Engineer: What surface does this nanobody cover on its target, integration host factor subunit alpha from Pseudomonadota?

Target: MGKSVIRADLAESIYQQIGLSRSESADIVATILEEVSLSLEKGETVKISSFGSFSVRSKSERIGRNPKTGQEVPITPRRVLSFRPSHILRDRLNDD

Starting binder: QVQLVESGGGLVQAGGSLRLSCAASGSTSGINIMGWYRQAPGKQRDFLAVIISGRFTHYADSVKGRFTISRDNAKNTAYLQMNSLKVEDTAVYYCAAGRLGSDSDPYWGQGTQVTVSS

Folding the sequences together gives this model.
């Protein structure tokens, strides 16, 4: 049975690896996530070396058509987040 | 089976600068935490700076604004640029490297001496 990794697990790893206080380690995790979130909100690509990139794409408003009635209906625009893993990360997942 | 080798230490006058290097070799895949620490005689080892995923940095208050950590992922090398050095910065400087989420202890270098004279 698998366990999901949460923020607290990342902070604990920082505590164990770096030796900062647990509070300071949690702050580091929070700051990283906030920085990524803010950049994505602006529509900027976030590239993290040896890990991957996050990008935001807009889907335009367009007119669809009801296949039963033929009536045109609008499809509202929205933004979509995508993640593209780096080659290094893909190799880590698939190579031993 | 990761080896860390520090270099760039030495004698420098107060107010001066040094750049330390830490080259990682061996089984370096997945190393995403690199950091710098120092230990003065008779004192505990102090945290100075860390870089995570080659991008996110954090500094001890005592060195903020004077020290800058960076990493060259292609060379598996971390750097510590030390400016405005003070006599109090005299210590052995150690590099450490680790993997976020790993149960293994971090790897440590042998240290490089930095001596700041007045």
């Amino acid at each position: 049975m698998g366990k999901s990794v949460i923020r607290a697990d990342l902070a604990e790893s920082i505590y164990q690896q770096i030796g900062l206080s647990r509070s300071e380690s949690a702050d580091i995790v929070a700051t990283i996530l906030e920085e990524v979130s803010l950049s994505l909100e602006k529509g900027e690509t976030v590239k993290i070396s040896s890990f991957g990139s996050f990008s935001v794409r807009s889907k335009s408003e367009r007119i669809g058509r009801n296949p039963k009635t033929g009536q045109e209906v609008p499809i509202t625009p929205r933004r979509v987040l995508s993640f593209r893993p780096s080659h290094i990360l893909r190799d880590r997942l698939n190579d031993d | 089976q990761v080896q860390l080798v520090e270099s760039g230490g030495g004698l420098v006058q107060a107010g001066g600068s040094l750049r330390l290097s830490c080259a990682a070799s061996g089984s370096t895949s997945g190393i995403n935490i690199m950091g710098w620490y120092r230990q003065a005689p008779g004192k505990q080892r102090d945290f100075l700076a860390v870089i995570i995923s080659g991008r996110f940095t954090h500094y001890a208050d005592s060195v903020k604004g004077r020290f800058t950590i960076s990493r060259d992922n292609a060379k598996n090398t971390a750097y510590l640029q030390m400016n405005s050095l003070k006599v109090e910065d005299t210590a052995v400087y150690y590099c450490a490297a680790g993997r976020l989420g790993s149960d293994s202890d971090p790897y440590w270098g042998q240290g490089t001496q930095v001596t700041v004279s007045s």

Analyst: A largely helical patch, where the target's I14, I18, L20, I28, I32 and I48 offer hydrophobic surface beside the polar S13, Q17, E24 and S49. Numbering runs sequentially along each chain, without an antibody scheme. Nothing here has been made or tested; all structures and binding effects are computed.

Engineer: The first round combines S53Q in CDR2 with G98F and P106V in CDR3. Is that a downgrade from the starting binder?

Analyst: Yes, a predicted downgrade. The original residues only graze the target, at I48, S49 and Q17, and the variant cannot be placed reliably. Added bulk may crowd the interface, but no single substitution can be blamed.

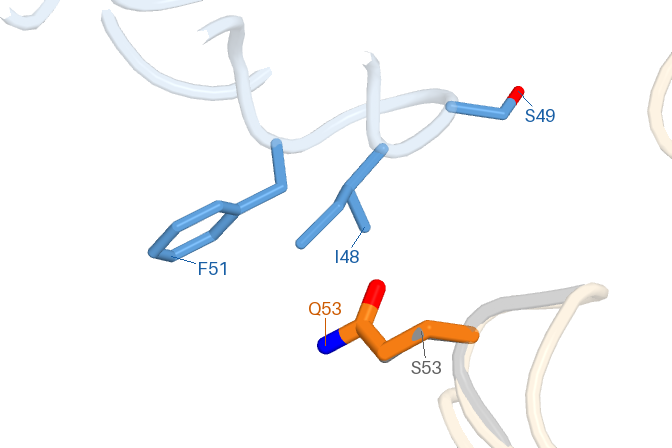
S53Q laid onto the earlier pose near target I48, S49 and F51, with the old side chain gray, the new orange and target residues blue. The close-ups each come from a single predicted structure, whose polar contacts are dashed; the description keeps to bonds found in a majority of the models.

Engineer: With I52V and G54D in CDR2 and L100I in CDR3, would the binder hold on more firmly?

Analyst: Yes, more firmly in the prediction, and this becomes the parent sequence. Position 52 moves from the target's I14 to I28 and I32, while position 100 shifts from S13 to I14. D54 brushes target S49, and the binder's P106 settles against Q17. Branched hydrocarbon side chains plausibly fit better this way, though the substitutions share the credit.

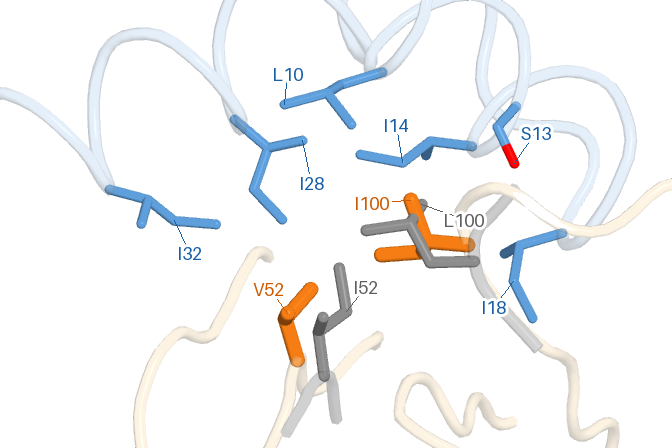
I52V and L100I with target L10, S13, I14, I18, I28 and I32.

Engineer: Does I100F improve or worsen binding?

Analyst: It worsens predicted binding. The binder's I100 rests on target I14, whereas phenylalanine leaves the pose uncertain. Both are hydrophobic, so the ring's size or shape is the likely problem.

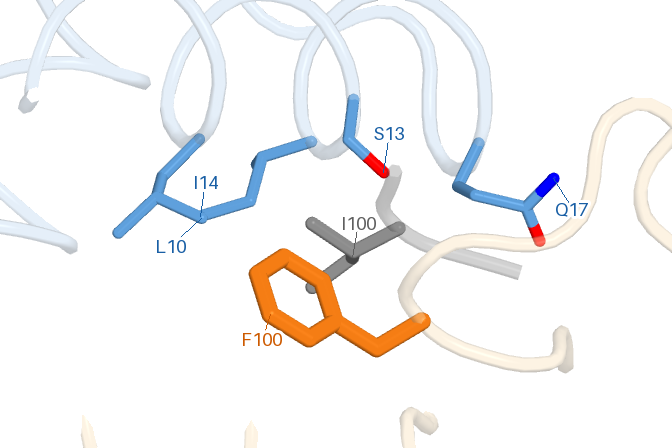
I100F with target L10, S13, I14 and Q17.

Engineer: What would you expect from V50I and R55Y in CDR2, together with I100E?

Analyst: Expect much weaker binding. In the parent sequence, V50 meets target I18, R55 hydrogen-bonds to the backbone of target K47, and I100 covers I14. No dependable arrangement emerges for the variant. Burying glutamate against hydrocarbon could be costly, but its effect is not isolated.

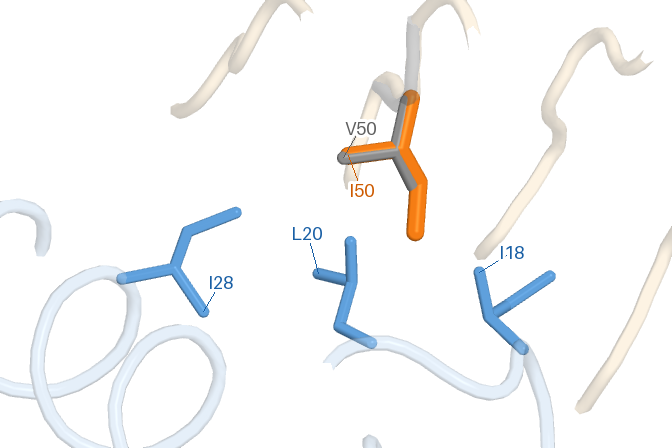
V50I laid onto the earlier pose near target I18, L20 and I28.

Engineer: If the binder carried R55M plus S102T and P106L in CDR3, would binding get stronger?

Analyst: No, it is predicted to weaken sharply, with no trustworthy pose. Methionine cannot make arginine's side-chain bond to target K47. The binder's S102 skims S13 and Q17, and P106 leans on Q17, so larger replacements might also interfere.

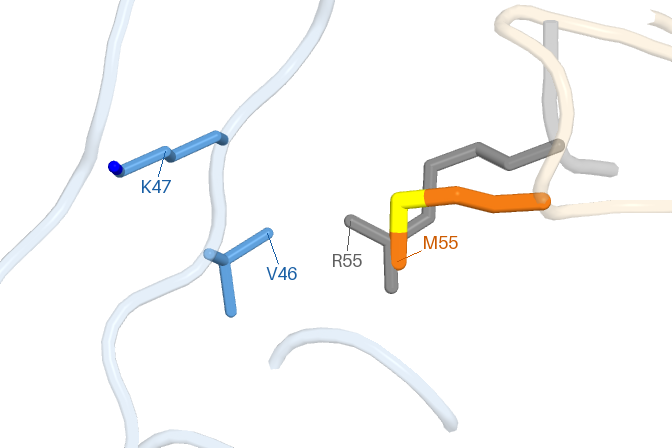
R55M with target V46 and K47.

Engineer: Gain, loss or no change from F56M in CDR2?

Analyst: A predicted loss. Phenylalanine lies against the target's I32, E35 and V36. Methionine keeps I32 and E35 but trades V36 for V46 and I48, while the binder's N32 and Y37 pick up contacts. These do not compensate, suggesting that a rigid ring suits this hydrophobic patch better than a flexible chain.

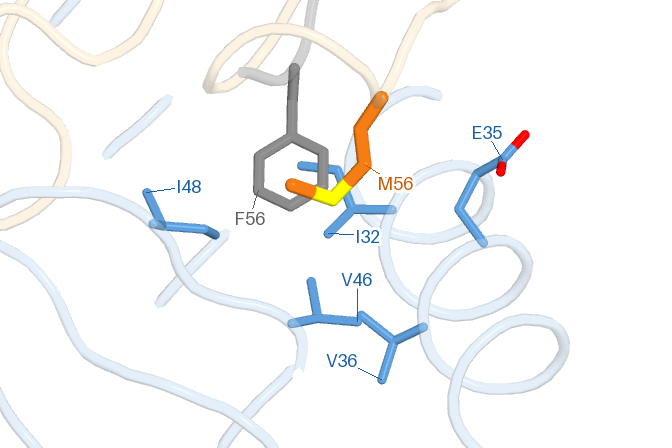
F56M with target I32, E35, V36, V46 and I48.

Engineer: Should P106S count as a downgrade from the parent sequence?

Analyst: No, essentially a lateral move in the prediction. Serine keeps proline's contact with target Q17 and adds a hydrogen bond to its backbone. That bond may merely replace one with water. The parent sequence stays.

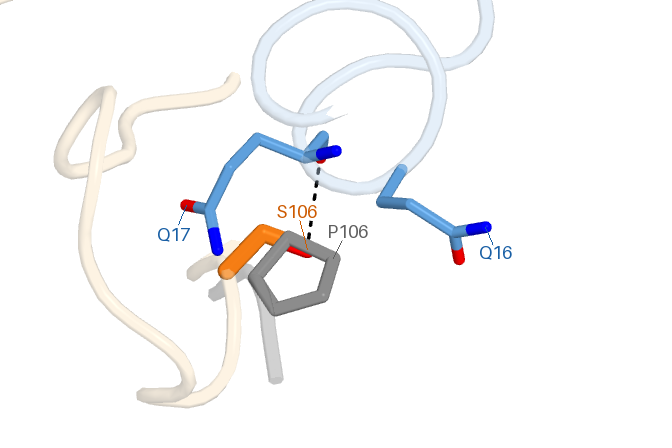
P106S with target Q16 and Q17.

Engineer: Would D54P, F56M and, in CDR3, R99A give a firmer hold?

Analyst: No, a far looser one is predicted, and the binder's position becomes unclear. Beforehand, D54 lightly touches target S49, F56 covers I32, E35 and V36, and R99 bonds to Q17 through its own backbone. F56M is already unfavorable alone; proline may additionally distort CDR2, and arginine may help shape CDR3.

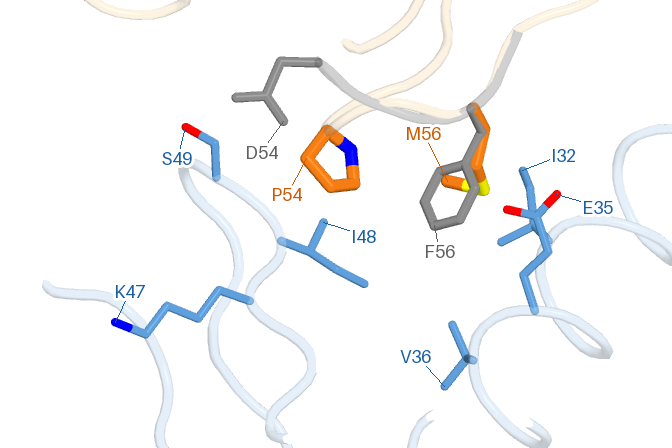
F56M and D54P laid onto the earlier pose near target I32, E35, V36, K47, I48 and S49.

Engineer: Can you tell me whether S102Y improves or worsens binding?

Analyst: Neither; it looks neutral in the model and is not kept. Serine grazes the target's S13 and Q17, while tyrosine reaches R92, lying against it and forming a hydrogen bond. Perhaps that contact is too exposed to water to add much.

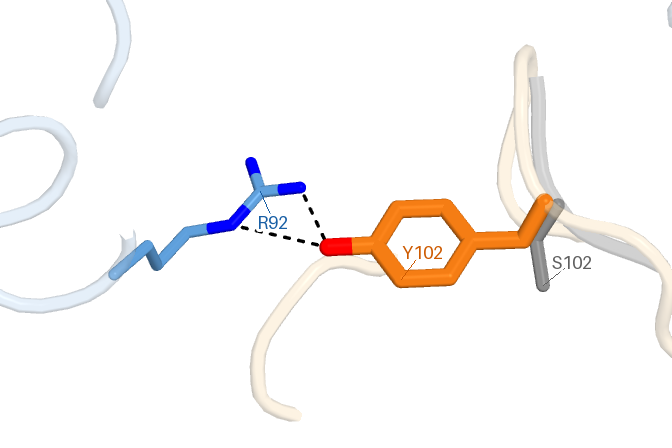
S102Y with target R92.

Engineer: What should we expect from I33M in CDR1, with R55W and F56I?

Analyst: Weaker binding, likely, and the modelled placement is doubtful. The substitutions disturb I33 on the target's I14 and I18, the bond from R55 to K47, and the ring over I32, E35 and V36. Hydrophobicity alone seems insufficient, though the individual costs are unknown.

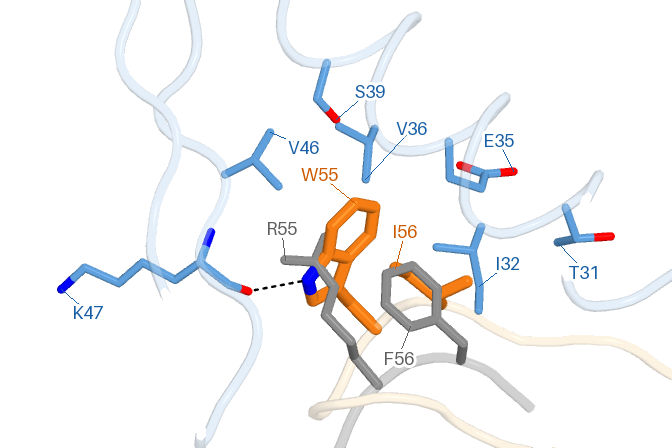
F56I and R55W with target T31, I32, E35, V36, S39, V46 and K47.

Engineer: Would S29P and M34A in CDR1, plus G98P, strengthen binding?

Analyst: No, it is predicted to weaken greatly, with no settled pose. The binder's S29 has no lasting contact, and M34 and G98 only brush target I18 and Q17, respectively. Such slight contacts explain little. Prolines restrict the backbone and residue 34 usually faces the nanobody's core, so the damage may be internal.

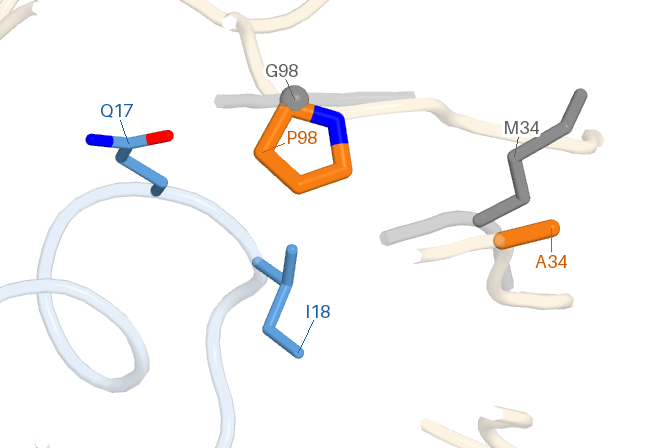
G98P and M34A with target Q17 and I18.

Engineer: Gain, loss or no change from D105T in CDR3?

Analyst: No predicted change, so aspartate stays. Neither residue makes steady contact with the target, which probably explains why removing the charge matters so little.

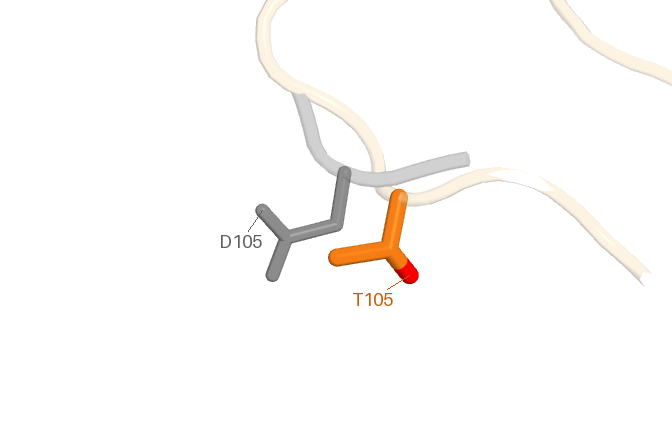
D105T, with no target residue close enough to draw.

Engineer: Is R55Y on its own a downgrade?

Analyst: Yes, a predicted downgrade. Arginine's bond to the target's K47 backbone gives way to glancing contacts with E35 and S39, although the binder's S102 gains a backbone bond to Q17. Arginine's long reach and hydrogen-bond donors seem to suit this spot better.

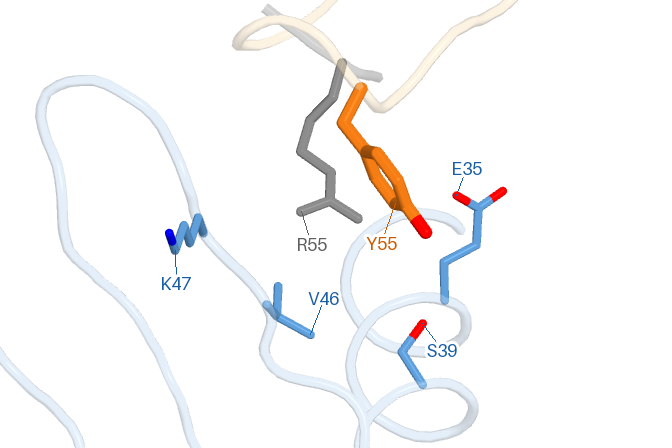
R55Y with target E35, S39, V46 and K47.

Engineer: With P106G, would the binder hold on more firmly?

Analyst: Yes, more firmly by prediction, and it joins the parent sequence. Proline rests against target Q17; glycine forms a backbone-to-backbone hydrogen bond with it. The binder's Y37 gains a bond to the L20 backbone, F47 reaches E24 and I100 reaches L10. Meanwhile Y37 loses its packing against I18, and S104 its bond to Q17. Glycine's flexibility may let the interface resettle.

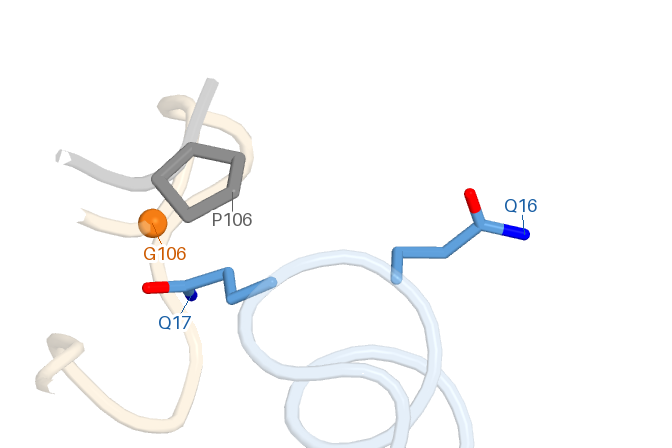
P106G with target Q16 and Q17.

Engineer: Does G106L improve or worsen binding?

Analyst: It worsens predicted binding severely. Glycine's backbone sits close against target Q17, and with leucine no credible pose is found. Since proline and serine are tolerated, leucine probably exceeds the available room.

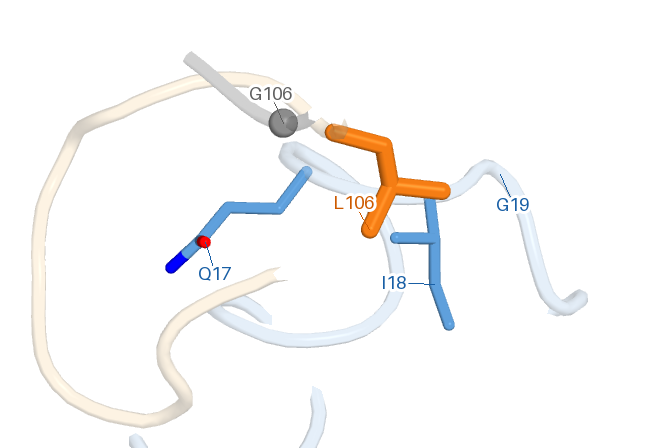
G106L laid onto the earlier pose near target Q17, I18 and G19.

Engineer: What would you expect from F56W?

Analyst: Stronger binding, probably, and it enters the parent sequence. Phenylalanine now touches the target's I32, E35, V36 and I48. Tryptophan stays against I32 and I48 and hydrogen-bonds to E35, so its ring NH plausibly suits this border between hydrophobic and acidic surface. The predicted gain comes despite the binder's F47 leaving E24 and G106 losing its bond to Q17.

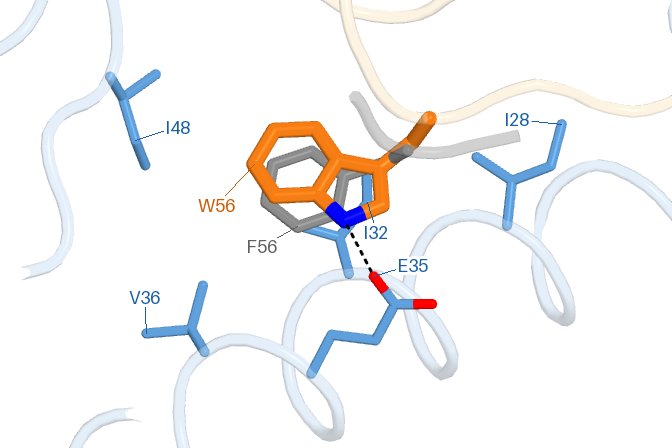
F56W with target I28, I32, E35, V36 and I48.

Engineer: If the binder carried G30W in CDR1, would binding get stronger?

Analyst: No, the model has it weakening. Glycine skims target R92, and tryptophan only skims Q17, while the framework's N73 loses its hydrogen bond to target S49. The large ring may shift the binder without finding a useful surface.

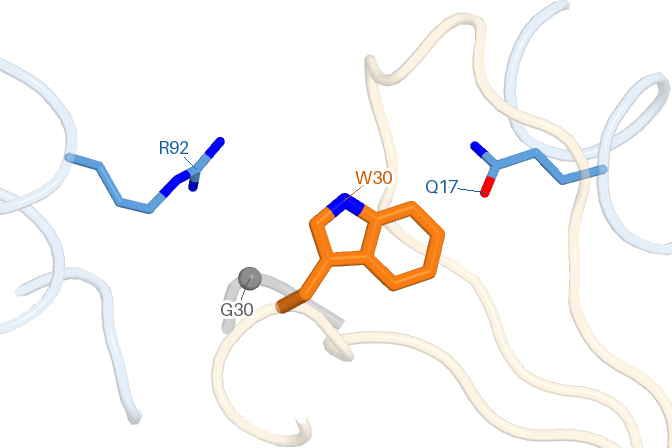
G30W with target Q17 and R92.

Engineer: Gain, loss or no change from S53L, I100M and G101Q?

Analyst: A large predicted loss. Leucine turns a light touch into packing against the target's I32 and I48, and methionine keeps L10 and I14 while adding a backbone bond to S13. However, glutamine loses glycine's backbone bond to S13, only grazing S13 and R92. The binder's W56 leaves I48 and N73 loses its bond to S49, though Y37 and V50 gain I18 and W56 gains packing with E35. New contacts may be displacing better ones, but no substitution is isolated.

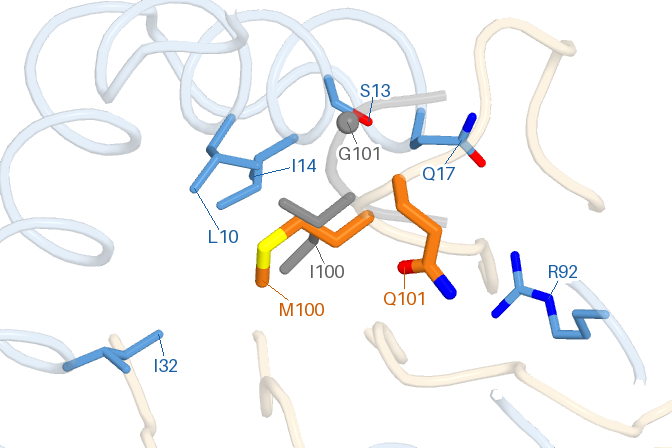
I100M and G101Q with target L10, S13, I14, Q17, I32 and R92.

Engineer: Which design comes out best?

Analyst: The one carrying I52V, G54D, F56W, L100I and P106G. It is predicted to bind far better than the starting design, with a confidently modelled interface.

Final binder: QVQLVESGGGLVQAGGSLRLSCAASGSTSGINIMGWYRQAPGKQRDFLAVIVSDRWTHYADSVKGRFTISRDNAKNTAYLQMNSLKVEDTAVYYCAAGRIGSDSDGYWGQGTQVTVSS

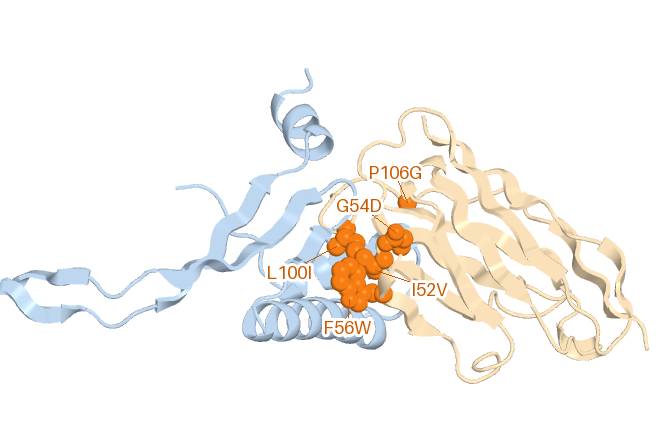
The final complex, with the target pale blue, the binder pale orange and side chains that differ from the start as orange spheres.

Engineer: What does this target want from a binder?

Analyst: The predictions favor well-fitted hydrophobic side chains across its helices: the binder's I33 on I14 and I18, V52 on I28 and I32, and I100 on L10 and I14. The binder's F47 covers L20, and A96 and W108 meet I18. Position 56 prefers an aromatic ring, especially tryptophan, which covers I32 and I48 while bonding to E35.

Hydrogen bonds complete the modelled interface. The binder's Y37 reaches the I18 and L20 backbone, H58 reaches E24, and N73 reaches S49, while the backbone of R99, G101 and S102 engages S13 and Q17. Glycine is favored at 106, and arginine over tyrosine at 55, although the K47 bond is not among the final design's main contacts.

The predictions argue against leucine at 106, phenylalanine at 100, tryptophan at 30 and methionine at 56. They also show that an extra contact, as with serine at 106 or tyrosine at 102, need not improve binding.